Stepwise editing of a minibinder against Immunity protein 26

The target is Immunity protein 26: MGRTNYQEGDWFAVPLRTGGYAIGLVARASRDGILLGYFFGPRRDEIPSLTDVDDLAQGDALLVGRFGHLGLEQGRWPIVGRLANWSRDAWPMPALVRYEELSGRSFKVTYAEDDPSRLVREDRILPGAAEQRPRDGLMGPGFVEKVLTGAAR

The starting minibinder is: NEVDVEGKIEQIVYEYKRAGKKNPKKLIEKFLAIKKIAKKQGFDLEDVLDFFKAVLEVNGMDYEEVKRRA

Folding the sequences together gives this model.
Amino acid sequence: MGRTNYQEGDWFAVPLRTGGYAIGLVARASRDGILLGYFFGPRRDEIPSLTDVDDLAQGDALLVGRFGHLGLEQGRWPIVGRLANWSRDAWPMPALVRYEELSGRSFKVTYAEDDPSRLVREDRILPGAAEQRPRDGLMGPGFVEKVLTGAAR
Amino acid sequence: NEVDVEGKIEQIVYEYKRAGKKNPKKLIEKFLAIKKIAKKQGFDLEDVLDFFKAVLEVNGMDYEEVKRRA
């Protein structure tokens, strides 16, 4: 991956199916175009400014997970910019969960702190332990928009 | 339970790229399987193909070349 339109720490707008925008953050970016994102409401009529996002924290996110960079690269998701105080410590790389349908097993999935494309370990867990963790997988831009349209009010 | 067709397409392209782009036939077979799922869900199949082409393009690849090698 040579050049990209985004960088780690970039805030961006996600257009909603009902009109308006939700907010996203590139918390991690891999060379392969797999990103880790935090996504926020509420729905806004206009693309947010950096002052609209400077008080957001990881606990405010409506959706957290790995997503592909297509929306950012095509300009479908306008990039707003990066705050001067960007810090990975404020935006951790979370453990994710994967449900394996054929076996009924649940797994805690750990990616590298600096690389959401590099799997470090998988640990089998009880299904109840998975309920409050973000899901593993790779989210497409339409899926993200649909989830946020339902969640951001 | 909505299927993330776009995410599935991105995943198979990522896997193909990480494997060194050595098995375009497997990539096309996986895409065709996803296309069948998309058809059952009522997706416009031309849009699904266009999305697959776009994912290849942003990752430095070309659909016609992948198909030719498959």

All structures and binding effects described here come from computational prediction, not from laboratory measurement.

The first step makes the edits E2D/D4E/V55K in the binder. Between this variant and its parent, the best design so far, the parent is predicted to bind far better. In the parent, E2 forms a salt bridge with target K146, D4 hydrogen-bonds to the backbone of target G140, and V55, on helix 3, grazes target L70. The variant cannot be placed reliably. The altered reach of the loop acids or the new charge beside a leucine could be responsible.

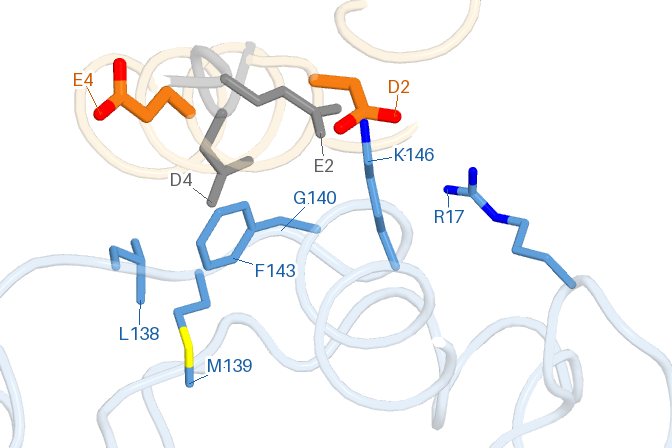
E2D/D4E overlaid on the parent's pose near target G140, F143 and K146, with old side chains gray, new ones orange and target residues blue. Only one of the repeated predictions is pictured each time, with dashes for its possible hydrogen bonds; the text counts only contacts that most of the models share.

The next edit, A54I on helix 3, is predicted to be roughly neutral for binding. Isoleucine rests against target L70, as alanine does, and binder V58 gains contact with target H69. The extra hydrophobic bulk brings no evident benefit, and the parent stays.

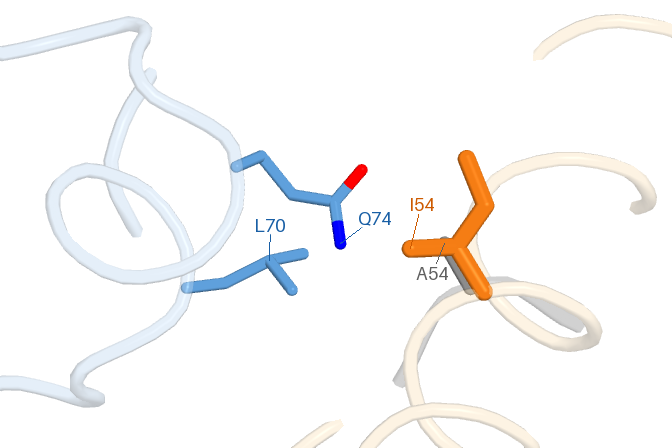
A54I beside target L70 and Q74.

Carrying Q41N/N59D, the binder is greatly improved in predicted binding. Its position 41, on helix 2, has no stable target contact before or after. On helix 3, N59 brushes target D32 and H69, whereas D59 brushes only H69. A carboxylate may suit a neighboring histidine, but these faint contacts do not explain so large a gain. Both edits are carried forward.

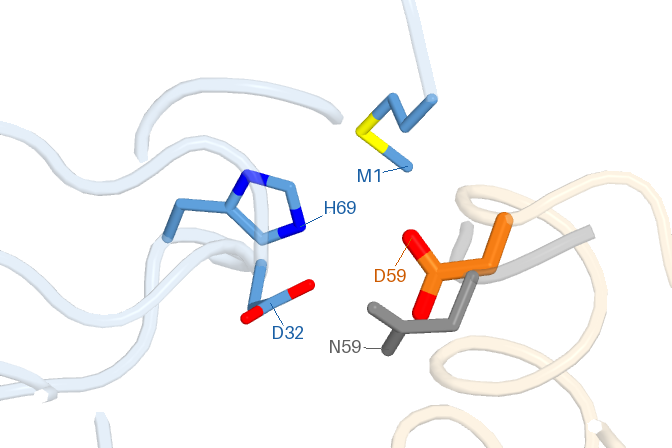
N59D near target D32 and H69.

Of the new parent and its E2V/Q11I/V58Y variant, neither is expected to bind appreciably better. Binder position 2 stays peripheral, I11 sits more firmly against target L138, and Y58 keeps the valine's contacts while reaching target Q74 and hydrogen-bonding to the backbone of target E73. Meanwhile binder E10, Y14 and K17 lose interactions with target G68, S117 and D32, respectively. Gains and losses may cancel, and the edits are dropped.

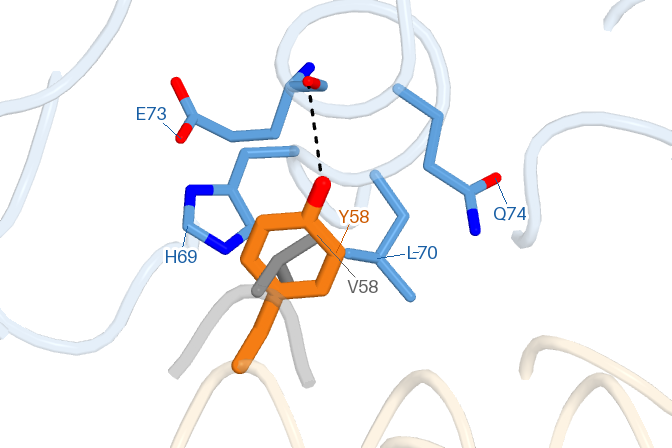
V58Y with target L70, E73 and Q74.

E6D, on helix 1, helps predicted binding. Aspartate preserves the glutamate's contact with target P141 and its hydrogen bond to the backbone of target G142, and adds contact with target G140. Binder V55 also settles against target L70. Target P141 and G142 begin a helix, where exposed backbone amides generally welcome a negative charge, and the shorter acid probably fits there more snugly. The variant becomes the parent.

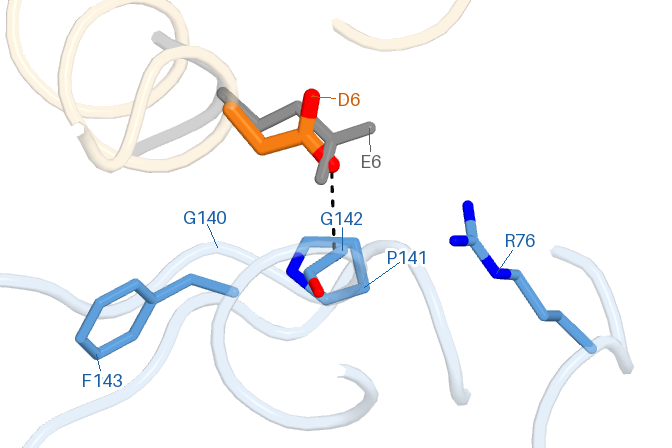
E6D with target G140, P141 and G142.

With E2Q/D6R, the binder is severely impaired in modelled binding. The parent's E2 pairs with target K146 and its D6 meets the start of the target helix, but the variant has no dependable binding position. Glutamine cannot form the salt bridge, and arginine brings a long, positive side chain to a site that appears to prefer a short acid. Neither edit is kept.

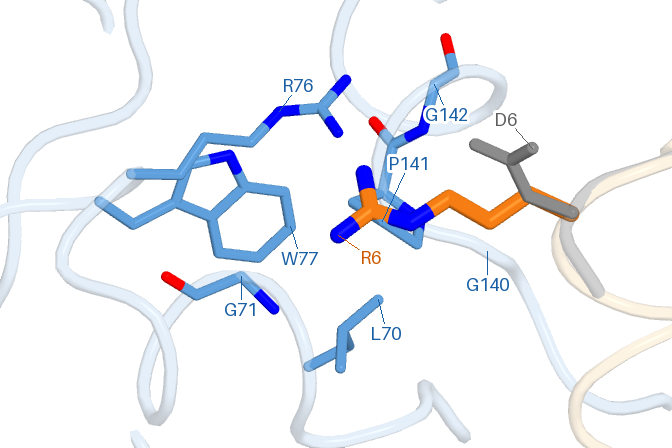
D6R overlaid on the parent's pose near target R76, P141 and G142.

Between the parent and a D4E/E10D variant, the better predicted binder is the parent, by a wide margin. Its D4 lies against target M139 and F143 while bonding to the G140 backbone, and its E10 touches target G68. The variant finds no convincing placement. Since both edits conserve charge, side-chain length seems to matter at one or both positions.

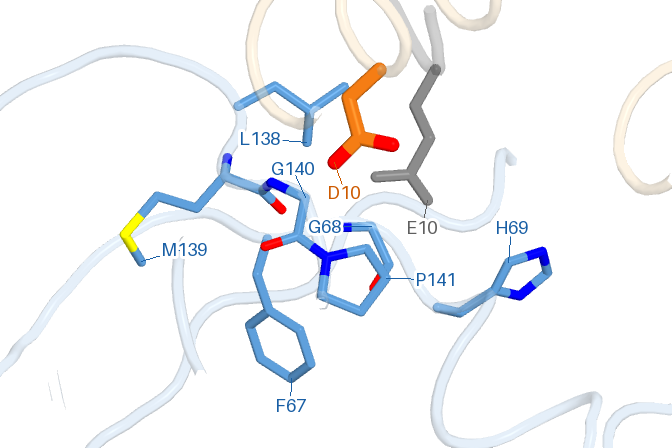
E10D overlaid on the parent's pose near target G68, H69 and L138.

The combination E2Y/D4M/D6Y strongly hinders computed binding. It replaces the acids facing the target stretch from M139 to K146 with larger, uncharged residues, and the complex becomes uncertain. The lost salt bridge and backbone hydrogen bonds are plausible causes, as is crowding. The parent is retained.

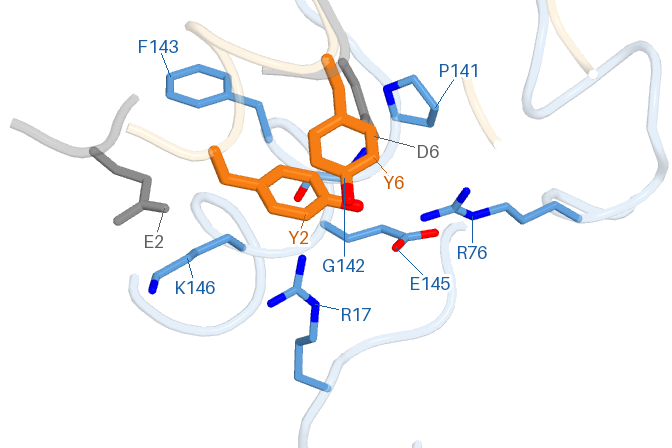
E2Y/D6Y overlaid on the parent's pose near target P141, F143 and K146.

Bearing A54L, the binder is weaker than the parent in predicted binding. Alanine only skims target L70 and Q74; leucine leans on Q74, while binder E10 loses contact with target G68. Isoleucine is tolerated here in the starting design, so bulk alone is an unlikely cause, and leucine's shape may instead nudge the binder out of position. Alanine stays.

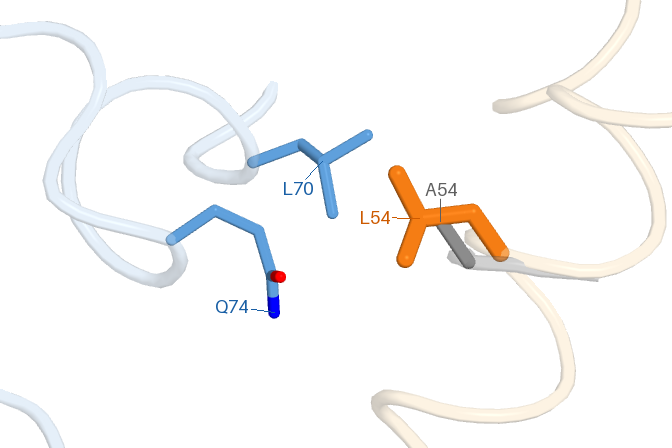
A54L beside target L70 and Q74.

Of the parent and its E10K/V55W variant, the parent is expected to bind much better, and it stays. Its E10 and V55 lie against target G68 and L70, respectively, whereas the variant's contacts cannot be assigned with confidence. Reversing the charge next to the target backbone could be costly, as could forcing tryptophan into a valine's space.

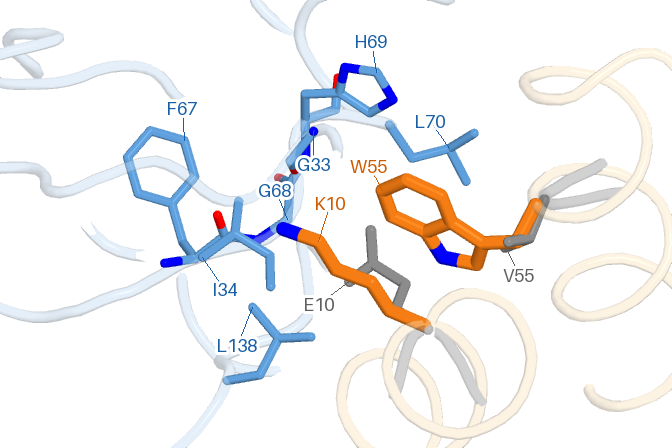
E10K/V55W overlaid on the parent's pose near target G68, H69 and L70.

For this binder, D6L/E10R is predicted to hinder binding severely. No trustworthy arrangement replaces the contacts of D6 with target G140 to G142 and of E10 with target G68. Leucine's side chain cannot accept a hydrogen bond and arginine reverses a charge, so either could unsettle the docking of helix 1. Both are discarded.

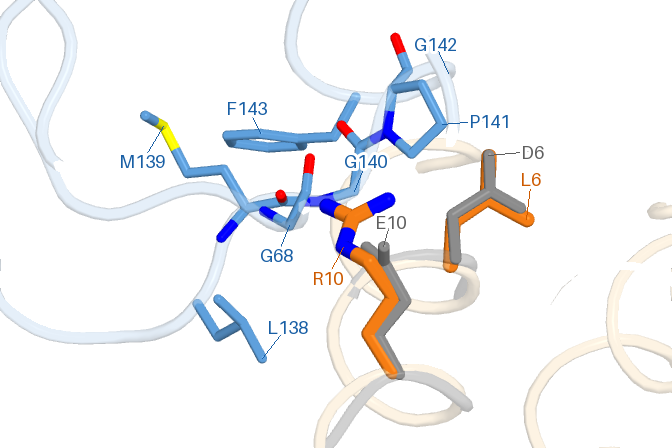
D6L/E10R overlaid on the parent's pose near target G68, P141 and G142.

Carrying D4S/D6H, the binder falls far below the parent in modelled binding. The parent's aspartates bond to the backbone at target G140 and G142, but the variant's location is unresolved. Serine and histidine can both form hydrogen bonds, which suggests that polarity alone is insufficient in this region. The aspartates remain.

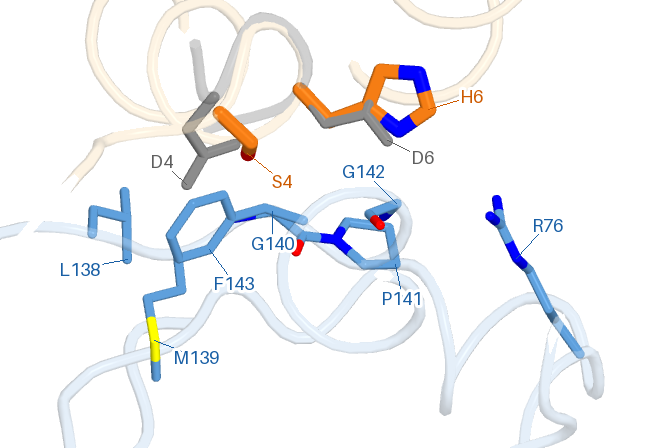
D4S/D6H overlaid on the parent's pose near target G140, G142 and F143.

When D6E/K67L is compared with the parent, the parent is the better predicted binder and is kept. Binder position 67, on helix 4, has no lasting target contact either way. E6 retains the bond to target G142 and gains a salt bridge with target R76, but gives up contact with target G140, while binder V55 leaves target L70. This mirrors the isolated E6D step, implicating the longer acid, although K67L may contribute.

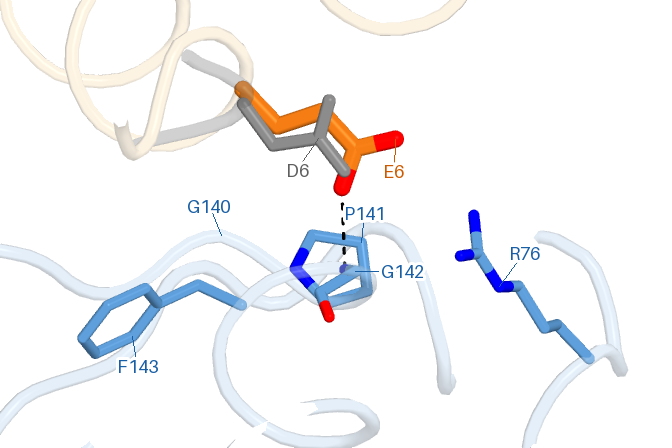
D6E with target R76, G140 and G142.

Together, E2L/L32N/F51D help predicted binding. In the binder, L2 forfeits the salt bridge to target K146, D51 abandons the phenylalanine's contacts with target L70 and P141, and position 32 stays off the interface. Elsewhere, binder E10 gains hydrogen bonds to the backbone of target H69 and L70, and binder D59 bonds to target H69. A small repositioning may favor these polar contacts, though no single edit can be credited. All three enter the parent.

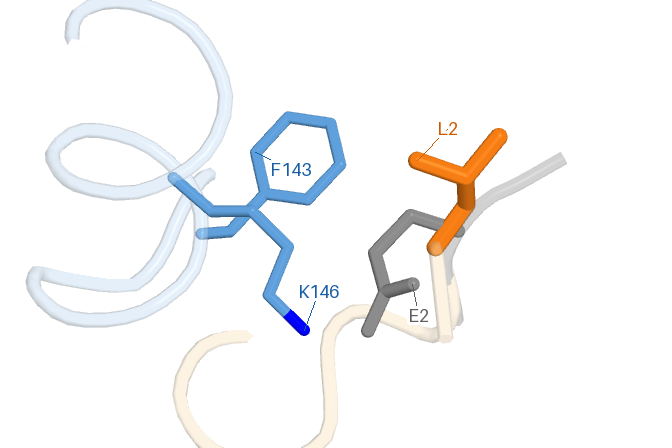
E2L near target F143 and K146.

With L2I/D6N, the binder is greatly impaired in computed binding and has no well-defined position on the target. The parent's L2 merely grazes target F143, whereas its D6 bonds to target G142. Asparagine has nearly the shape of aspartate without the charge, so losing that charge is the likelier cause, although it is not tested alone. The parent stands.

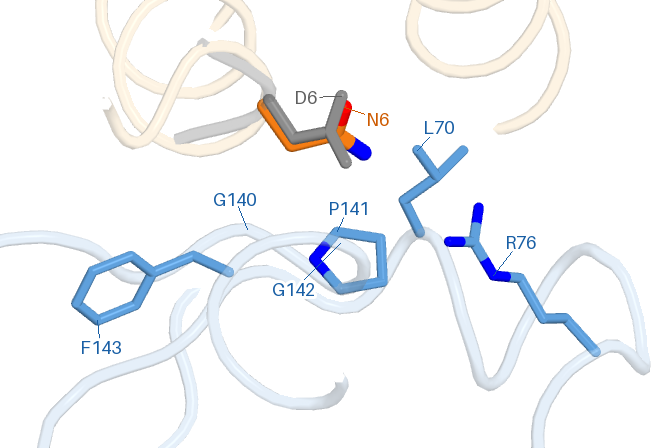
D6N overlaid on the parent's pose near target G140, P141 and G142.

Of the parent and an L2E/D4A/D59S variant, neither is predicted to be clearly better. Binder E2 reaches target K146, A4 keeps contact with target F143 but loses the bond to G140, and S59 lets go of target H69. Binder D6 gains hydrogen bonds to the backbone of target G140 and F143, perhaps compensating for the missing D4. The edits are not adopted.

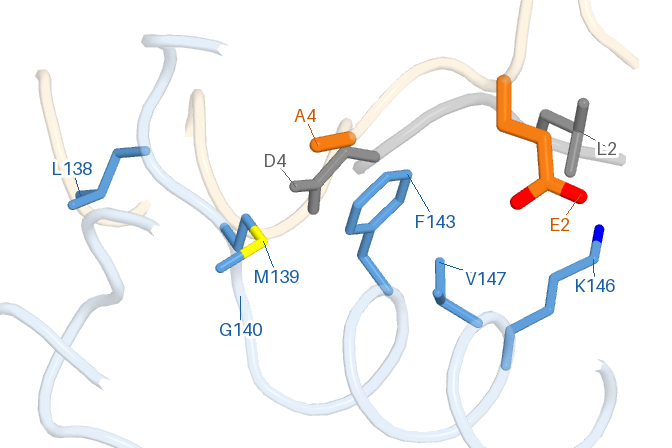
L2E/D4A with target G140, F143 and K146.

The best design overall carries E2L/E6D/L32N/Q41N/F51D/N59D. Its interface is modelled with confidence, and it is predicted to bind far better than the starting design.

Its sequence is: NLVDVDGKIEQIVYEYKRAGKKNPKKLIEKFNAIKKIAKKNGFDLEDVLDDFKAVLEVDGMDYEEVKRRA

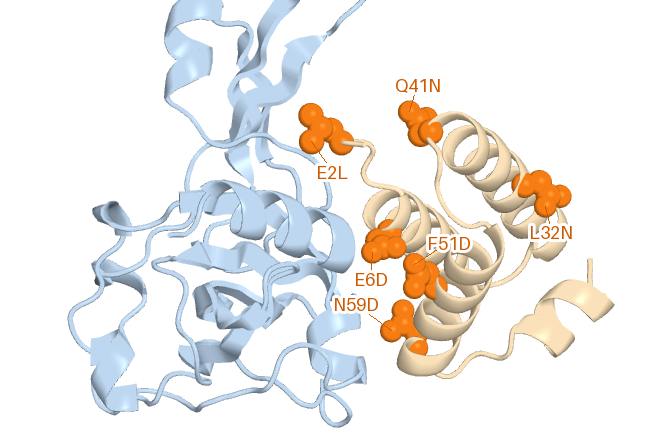
The final complex, with the target pale blue, the binder pale orange and side chains that differ from the start as orange spheres.

Against this target, the predictions favor acids placed to meet the backbone. The clearest preference is for aspartate at binder position 6, facing target G140 to G142. Glutamate does less well, and every variant with a nonacidic residue there fares far worse, though always alongside other edits. Glutamate appears to suit position 10, facing target G68 to L70. Binder D4 and D59 add bonds to target G140 and H69, yet one variant loses both without evident cost.

Around these acids, binder Y14 covers target D32 and I34, binder K17 bonds to the backbone of target D32, and modest hydrophobic residues at positions 55 and 58 meet target L70. Neither the salt bridge from position 2 nor an aromatic ring at 51 appears necessary, and extra bulk at 54 or 58 brings no predicted gain. The predictions weigh against designs with positive charge at 6 or 10, lysine or tryptophan at 55, or glutamate at 4, with the caution that each of these is seen only in combination with other edits.